# Nanobody substitutions against a DUF3127 domain-containing protein

The surface covered by the nanobody was formed mostly by β-strands of the target, a DUF3127 domain-containing protein from Bacteroidota. It presented tryptophan and tyrosine rings among charged side chains. All structures and outcomes below were computed, and none was verified by experiment.

Target sequence: MDIAGKIIQILPEVGGQSAKGPWKKQEFIIETQEQFPKKVCLSNWNDKVVLTQAMIGSDVQASINLESREYNGRWYTEIRVWKMESMASGSSSSQQMPPPPTDIPPLSEETDLDDMPF

Starting nanobody: QVQLQESGGGLVQAGGSLRLSCTASGRIDILFGMGWFRQAPGKDREFVAAIVLIDGGTDNAGSVKGRFTISRDNAKNTVYLQMNSLKPEDTAVYYCAALPGIGLRDEDEYLYWGQGTQVTVSS

The two are predicted to dock like this:
Amino acid sequence: MDIAGKIIQILPEVGGQSAKGPWKKQEFIIETQEQFPKKVCLSNWNDKVVLTQAMIGSDVQASINLESREYNGRWYTEIRVWKMESMASGSSSSQQMPPPPTDIPPLSEETDLDDMPF
Amino acid sequence: QVQLQESGGGLVQAGGSLRLSCTASGRIDILFGMGWFRQAPGKDREFVAAIVLIDGGTDNAGSVKGRFTISRDNAKNTVYLQMNSLKPEDTAVYYCAALPGIGLRDEDEYLYWGQGTQVTVSS
Repeated sequence: MDIAGKIIQILPEVGGQSAKGPWKKQEFIIETQEQFPKKVCLSNWNDKVVLTQAMIGSDVQASINLESREYNGRWYTEIRVWKMESMASGSSSSQQMPPPPTDIPPLSEETDLDDMPF
Repeated sequence: QVQLQESGGGLVQAGGSLRLSCTASGRIDILFGMGWFRQAPGKDREFVAAIVLIDGGTDNAGSVKGRFTISRDNAKNTVYLQMNSLKPEDTAVYYCAALPGIGLRDEDEYLYWGQGTQVTVSS
């Protein structure tokens, strides 16, 4: 599943030691590019993707896993990123080709249409 | 970044009660949940119970459901495990653990652990 948006905040990294070794987690906030933008908090575990402060303001597409757990009737959701790509490119706003030349001759030279059905 | 201090273990007769405490210090703002695991000699560590710190949602293992109650005191950053109707099979080292993720039963996601406290239930 993919989500796109602008990185607006990168939260402090946290870390520790688990039974399987050292770990770290860093959350970050993206703002979607909809008519009514939404803020979404994504979790980056063990540097699965690169996060740096210089990336604030960048447009990205993040591939995410969503998971929810329920405890006593309340649902909790975590959104983990596993791949992220920059969408910042300097491409032109249109891929419009130059207009074709307008050197098509006038139809007034079509005397064959009057003489022959073709 | 998080330290856990357990207390309350000991020796108790079958049918008795015991209350374990676990106090968290350090970066406790990053924690979603806290809970208890136990390990009997020669056995794998197993989940006992856990609680969501912000609202008190709980999950209890089936083997202790109805006998053990997990609770919290957020003013003291402390989680309690009240153990009633204790049986000899409850004998184990009990470990407090803390979780920044959302999976209360996911042992591998508990990233901070206490030293363990011994609970011994005699017949």

Residues were numbered sequentially along each chain, without an antibody numbering scheme. All substitutions were in the binder, and each candidate was built on and compared with the baseline, the best design up to that point.

## Gly57 to Tyr and Tyr110 to His

Together, these substitutions had a negative predicted effect. Gly57 in CDR2 had grazed target Tyr71 and Asn72, while Tyr110 in CDR3 had made no lasting contact. The candidate could not be placed reliably on the target. A ring at 57 may have crowded the interface, but neither change was tested alone.

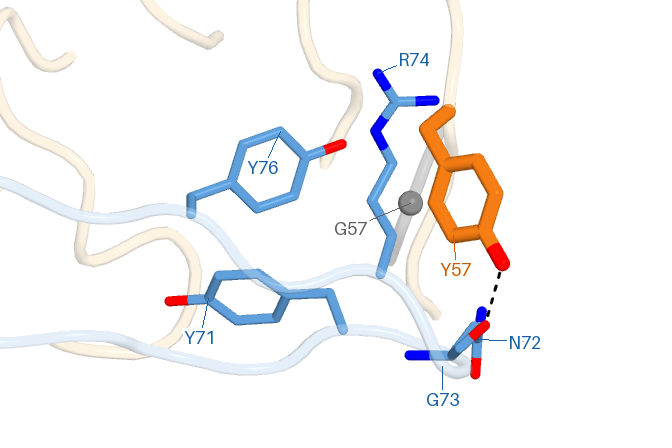
Gly57 to Tyr near target Tyr71, Asn72, Arg74 and Tyr76, with the old side chain gray, the new one orange and target residues blue. Throughout, dashed lines are the polar contacts of just the one model drawn; only those that persist from model to model count as bonds in the text.

## Gly101 to Tyr

The predicted effect of tyrosine at CDR3 position 101 was negative. Glycine had only brushed target Glu78, and the candidate had no dependable binding mode, suggesting too little room for a ring.

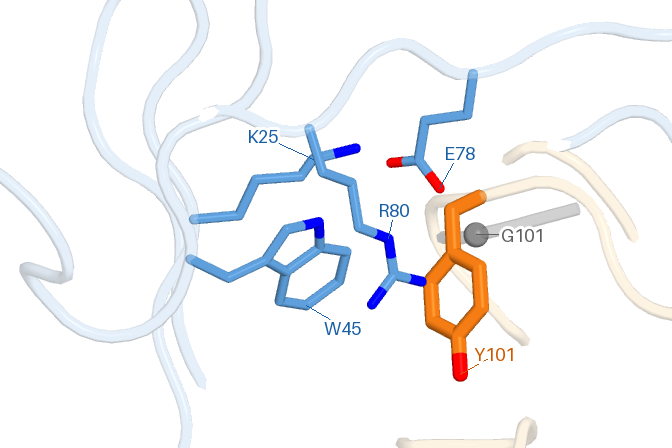
Gly101 to Tyr with target Lys25, Trp45, Glu78 and Arg80.

## Asp55 to Arg

This CDR2 charge reversal was predicted to be neutral. Aspartate had formed a salt bridge with target Arg74 and hydrogen-bonded to Tyr76, against which it also packed. Arginine lay against both residues, perhaps offsetting the lost polar bonds and the like charge of Arg74. The baseline kept aspartate.

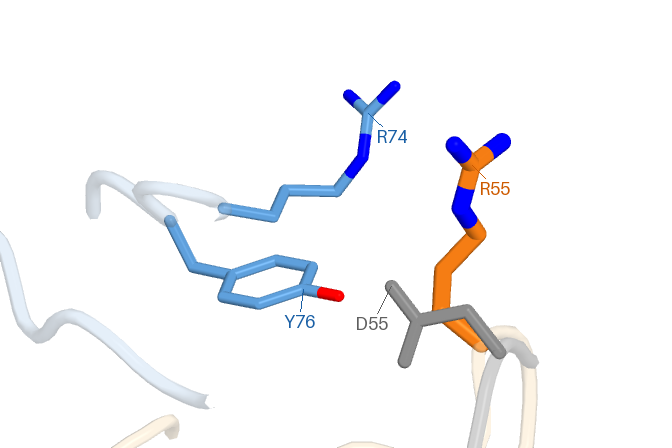
Asp55 to Arg with target Arg74 and Tyr76, the old binder overlaid on the new pose.

## Gly101 to Pro

Proline at 101 had a strongly negative predicted effect. Glycine's light contact with target Glu78 gave way to an uncertain pose. Proline restricts the backbone and, directly after binder Pro100, may have distorted CDR3.

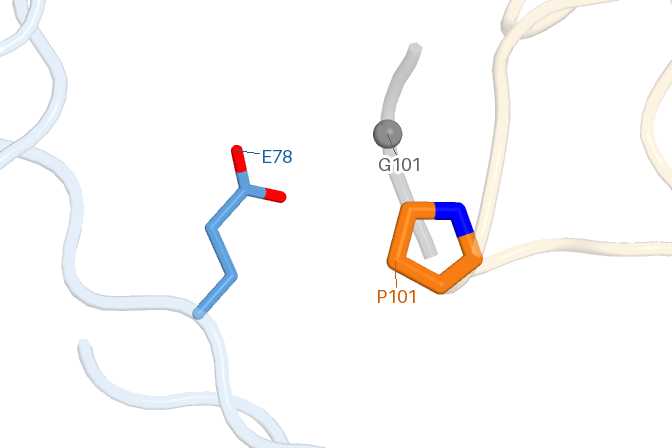
Gly101 to Pro near target Glu78, with the variant overlaid on the earlier pose.

## Gly56 to Ser and Asp108 to Leu

The pair made little predicted difference and was not retained. In CDR2, serine lost glycine's faint contact with target Asn72. In CDR3, leucine still rested against target Lys20 but could not form aspartate's salt bridge, which therefore appeared dispensable in this combination.

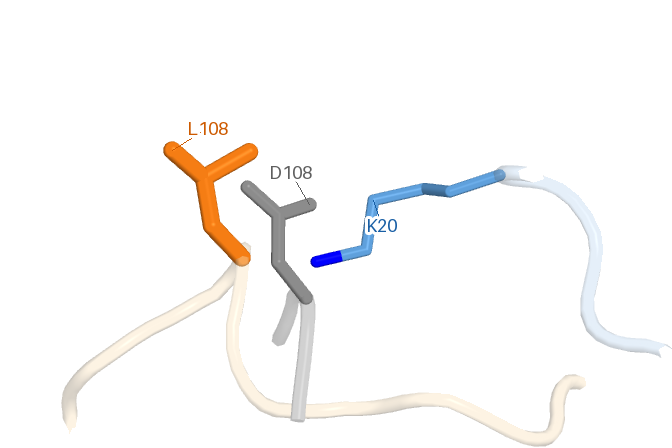
Asp108 to Leu beside target Lys20.

## Tyr112 to Asp

The prediction was essentially unchanged by aspartate at 112, and tyrosine was kept. This CDR3 ring had lain against target Trp23, whereas aspartate only skimmed target Gly16 and Gln17. Binder Pro100 and Leu111 also covered Trp23 in the baseline, possibly making the ring redundant.

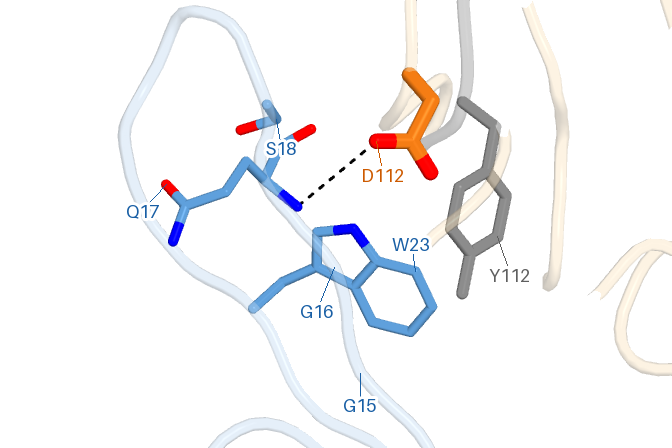
Tyr112 to Asp with target Gly15, Gly16, Gln17, Ser18 and Trp23.

## Gly103 to Asn

Asparagine at CDR3 position 103 had a neutral predicted effect and was not adopted. Where glycine had grazed target Arg69 and Tyr71, asparagine packed against Arg69. Binder Asp106 lost its salt bridge to that arginine, so gain and loss may have cancelled.

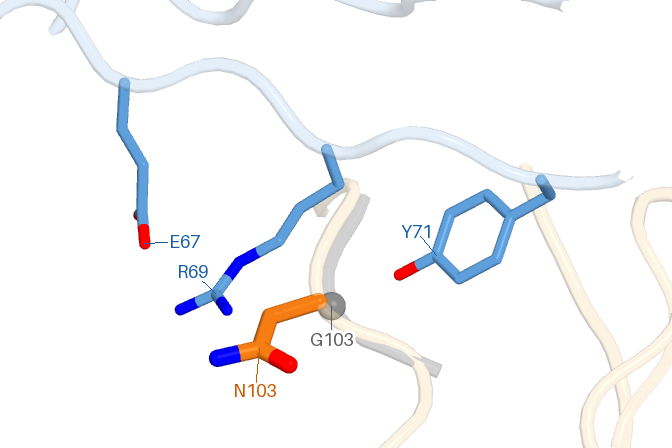
Gly103 to Asn with target Glu67, Arg69 and Tyr71.

## Leu104 to Phe

The predicted effect was negative for phenylalanine at 104. The CDR3 leucine had packed against target Tyr71 and formed a backbone hydrogen bond with it. No reliable pose remained, suggesting that the larger, rigid ring fitted poorly despite being hydrophobic.

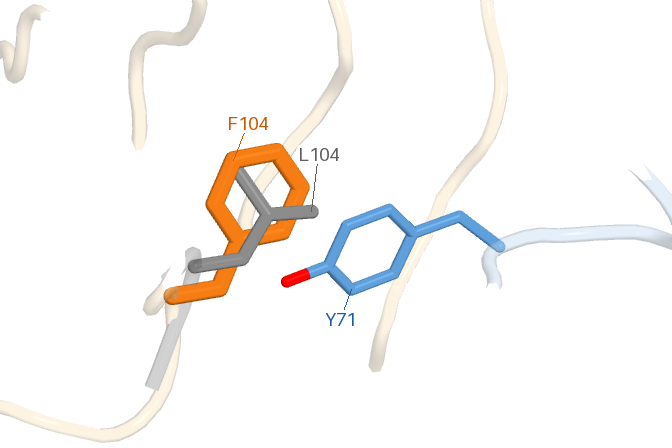
Leu104 to Phe beside target Tyr71, with the variant overlaid on the earlier pose.

## Val52 to Met and Leu111 to Val

This combination gave a negative predicted effect. Val52 in CDR2 had contacted target Tyr71 and Tyr76, and Leu111 in CDR3 had contacted target Trp23. The candidate's placement was uncertain. Lengthening the first side chain or shortening the second could have upset packing against these rings.

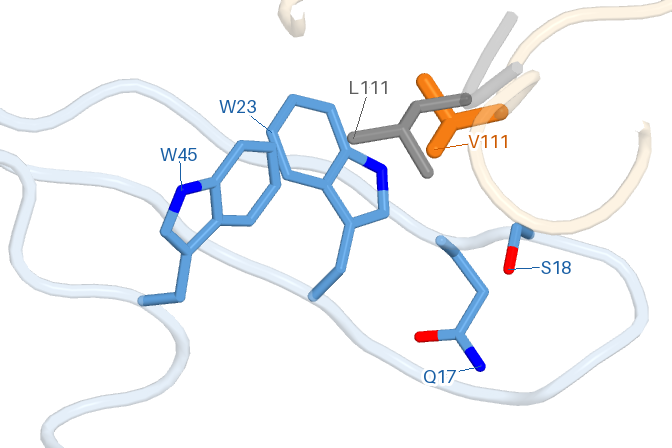
Leu111 to Val with target Gln17, Ser18, Trp23 and Trp45.

## Ile30 to Phe

Phenylalanine at CDR1 position 30 had a positive predicted effect. Isoleucine had packed against target Val14; the ring kept that contact and also reached Trp23, probably covering more nonpolar surface. This candidate became the baseline.

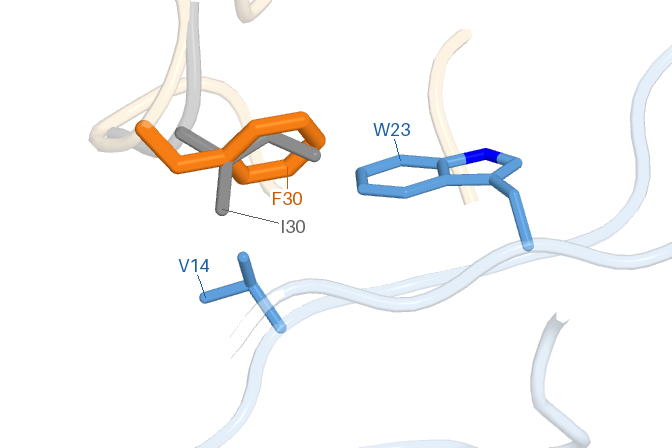
Ile30 to Phe with target Val14 and Trp23, the old binder overlaid on the new pose.

## Ile102 to Tyr and Glu109 to Asp

The predicted effect of these CDR3 substitutions was strongly negative. Ile102 had nestled against target Ser68, Arg69, Thr77 and Glu78, with a backbone hydrogen bond to Tyr71. Glu109 had formed a salt bridge with target Arg80. The candidate had no trustworthy pose: tyrosine may have been too bulky, aspartate too short, or both.

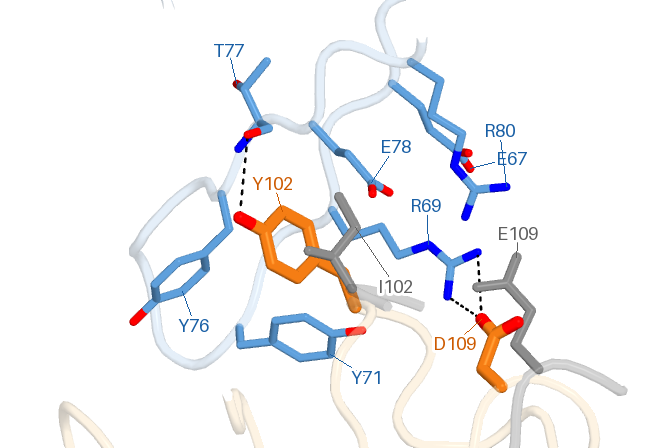
Ile102 to Tyr and Glu109 to Asp with target Glu67, Arg69, Tyr71, Tyr76, Thr77, Glu78 and Arg80.

## Phe32 to Tyr and Pro100 to Ser

A large negative effect was predicted for this pair. Phe32 in CDR1 had lain against target Tyr71 and Tyr76. Pro100 in CDR3 had covered target Trp23 and Trp45, with a backbone hydrogen bond to Lys25. Both changes added hydroxyl groups at aromatic patches, which might explain the lack of a reliable pose, although their contributions were not separated.

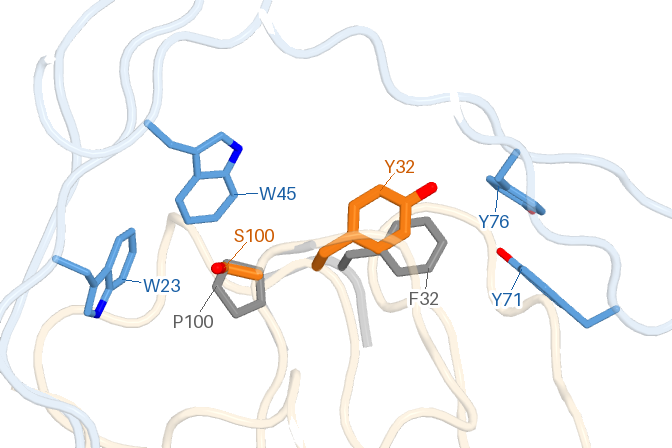
Pro100 to Ser and Phe32 to Tyr with target Trp23, Trp45, Tyr71 and Tyr76.

## Asp29 to Ser

Serine at CDR1 position 29 left the prediction about level. Neither residue made a persistent target contact, consistent with that indifference, and aspartate stayed.

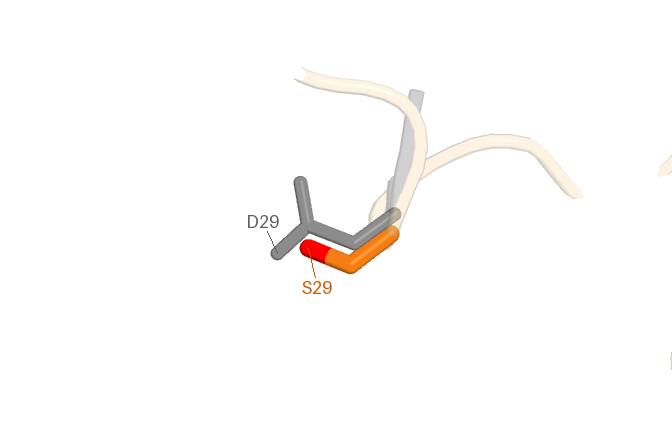
Asp29 to Ser, with no target residue close enough to be drawn.

## Pro100 to Leu

Leucine at 100 was predicted to be neutral and was not adopted in this candidate. It preserved proline's backbone hydrogen bond to target Lys25 and packing against Trp45, but lost contact with Trp23. Proline's ring thus seemed inessential.

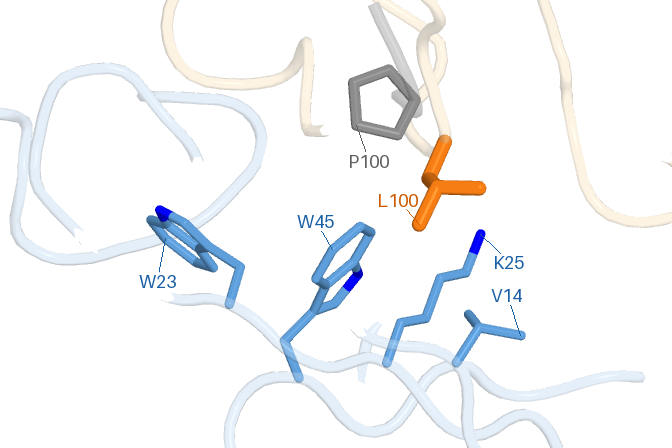
Pro100 to Leu with target Val14, Trp23, Lys25 and Trp45.

## Leu104 to Ile

Exchanging leucine for its isomer had a negative predicted effect. Isoleucine kept the packing and backbone hydrogen bond with target Tyr71. However, binder Val52 lost contact with that tyrosine, and binder Thr58 lost a hydrogen bond to target Asn72. Branching nearer the backbone may have shifted how CDR2 met the target.

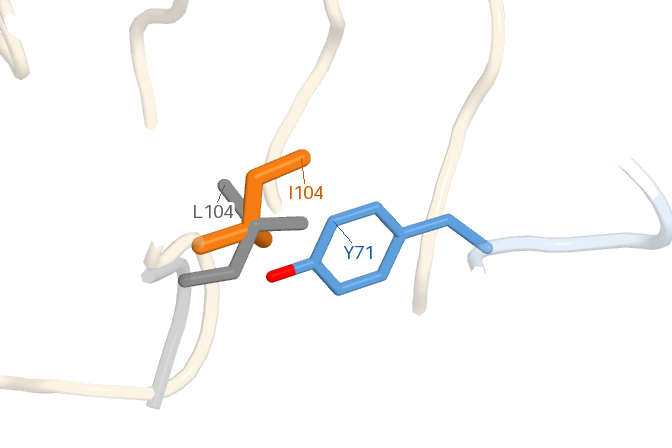
Leu104 to Ile beside target Tyr71.

## Gly101 to Ser

For serine at 101, the predicted effect was positive. Glycine had lightly touched target Trp45, Glu78 and Arg80; serine packed against Trp45, although binder Leu111 lost contact with target Ser18. A small side chain apparently fitted where tyrosine and proline had not. Ser101 joined Phe30 in the baseline.

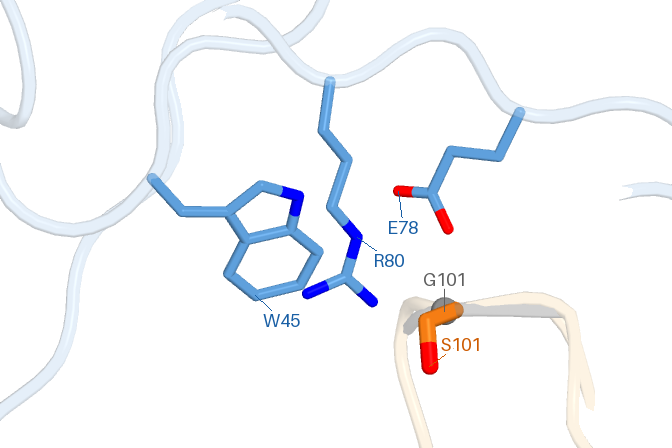
Gly101 to Ser with target Trp45, Glu78 and Arg80.

## Gly57 to Ala and Gly103 to Arg

This pair had a positive predicted effect and was carried forward. Both glycines had only skirted the target. Ala57 packed against target Tyr71 and Asn72. Arg103 lay along target Glu67 and Arg69 and formed a salt bridge with Glu67, despite the nearby positive charges of Arg69 and Arg80.

Elsewhere, binder Ile102 gained a backbone hydrogen bond to target Glu78, and binder Leu111 reached target Trp45. Binder Asp106 lost its salt bridge with target Arg69. The gains presumably outweighed the costs, but neither substitution could be credited alone.

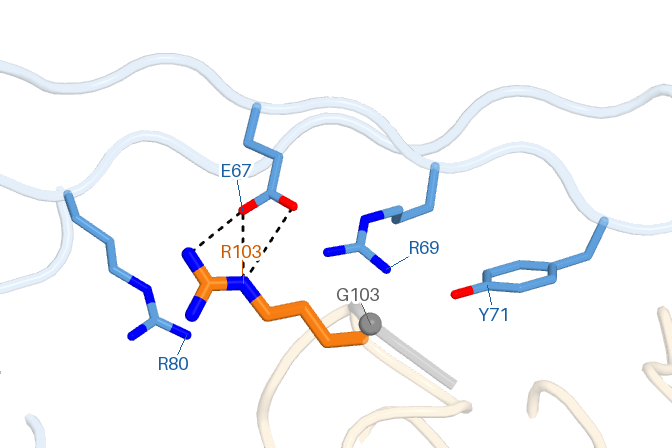
Gly103 to Arg with target Glu67, Arg69, Tyr71 and Arg80.

## Pro100 to Leu and Leu111 to His

A positive effect was predicted for these substitutions, and both entered the baseline. Leu100 kept proline's contacts with target Trp23, Trp45 and Lys25, and added packing against Val14 and Lys25. His111, like leucine before it, lay against both tryptophans. The salt bridge between binder Asp106 and target Arg69 returned, while binder Tyr112 lost a hydrogen bond to the backbone of target Gly15.

Because Leu100 alone had been neutral on an earlier baseline, the gain may have depended on His111 or on the intervening substitutions.

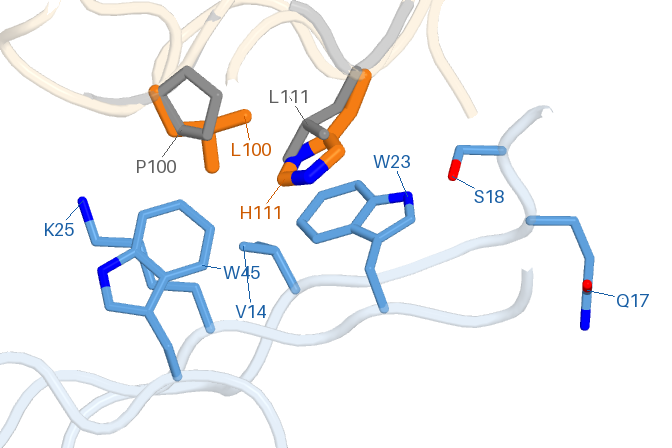
Pro100 to Leu and Leu111 to His with target Val14, Gln17, Ser18, Trp23, Lys25 and Trp45.

## The resulting design and the target's preferences

The best design carried Phe30, Ala57, Leu100, Ser101, Arg103 and His111. It was predicted to be far better than the starting nanobody, with a confidently modelled interface.

Final nanobody: QVQLQESGGGLVQAGGSLRLSCTASGRIDFLFGMGWFRQAPGKDREFVAAIVLIDGATDNAGSVKGRFTISRDNAKNTVYLQMNSLKPEDTAVYYCAALLSIRLRDEDEYHYWGQGTQVTVSS

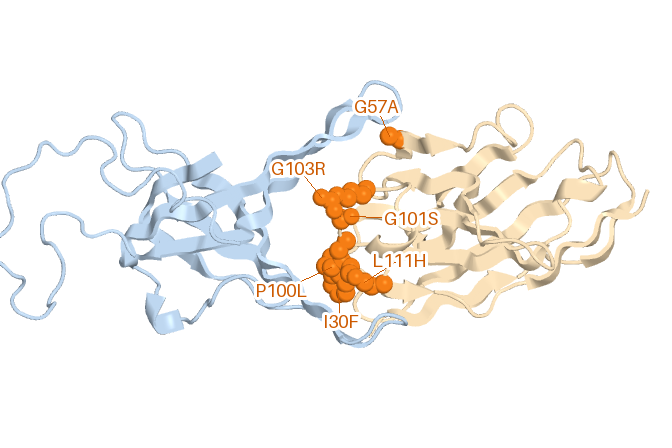
The final complex, with the target pale blue, the binder pale orange and side chains differing from the start as orange spheres.

The predictions favored close coverage of two aromatic patches. At target Val14, Trp23 and Trp45, they favored binder Phe30, a small serine at 101, and Leu100 paired with His111. Around target Tyr71 and Tyr76, they favored keeping binder Phe32, Val52, Ile102 and particularly Leu104, with backbone hydrogen bonds from 102 and 104 to Tyr71.

Small Ala57 and long, positive Arg103, which reached target Glu67, were favored together. Binder Asp55, Asp106, Asp108 and Glu109 complemented target Arg74, Arg69, Lys20 and Arg80, respectively, although the charges at 55 and 108 appeared replaceable.

The predictions disfavored tyrosine or proline at binder position 101, and phenylalanine or isoleucine at 104. They also argued against Tyr102 with Asp109, Tyr32 with Ser100, Tyr57 with His110, and Met52 with Val111, in each case only as a pair.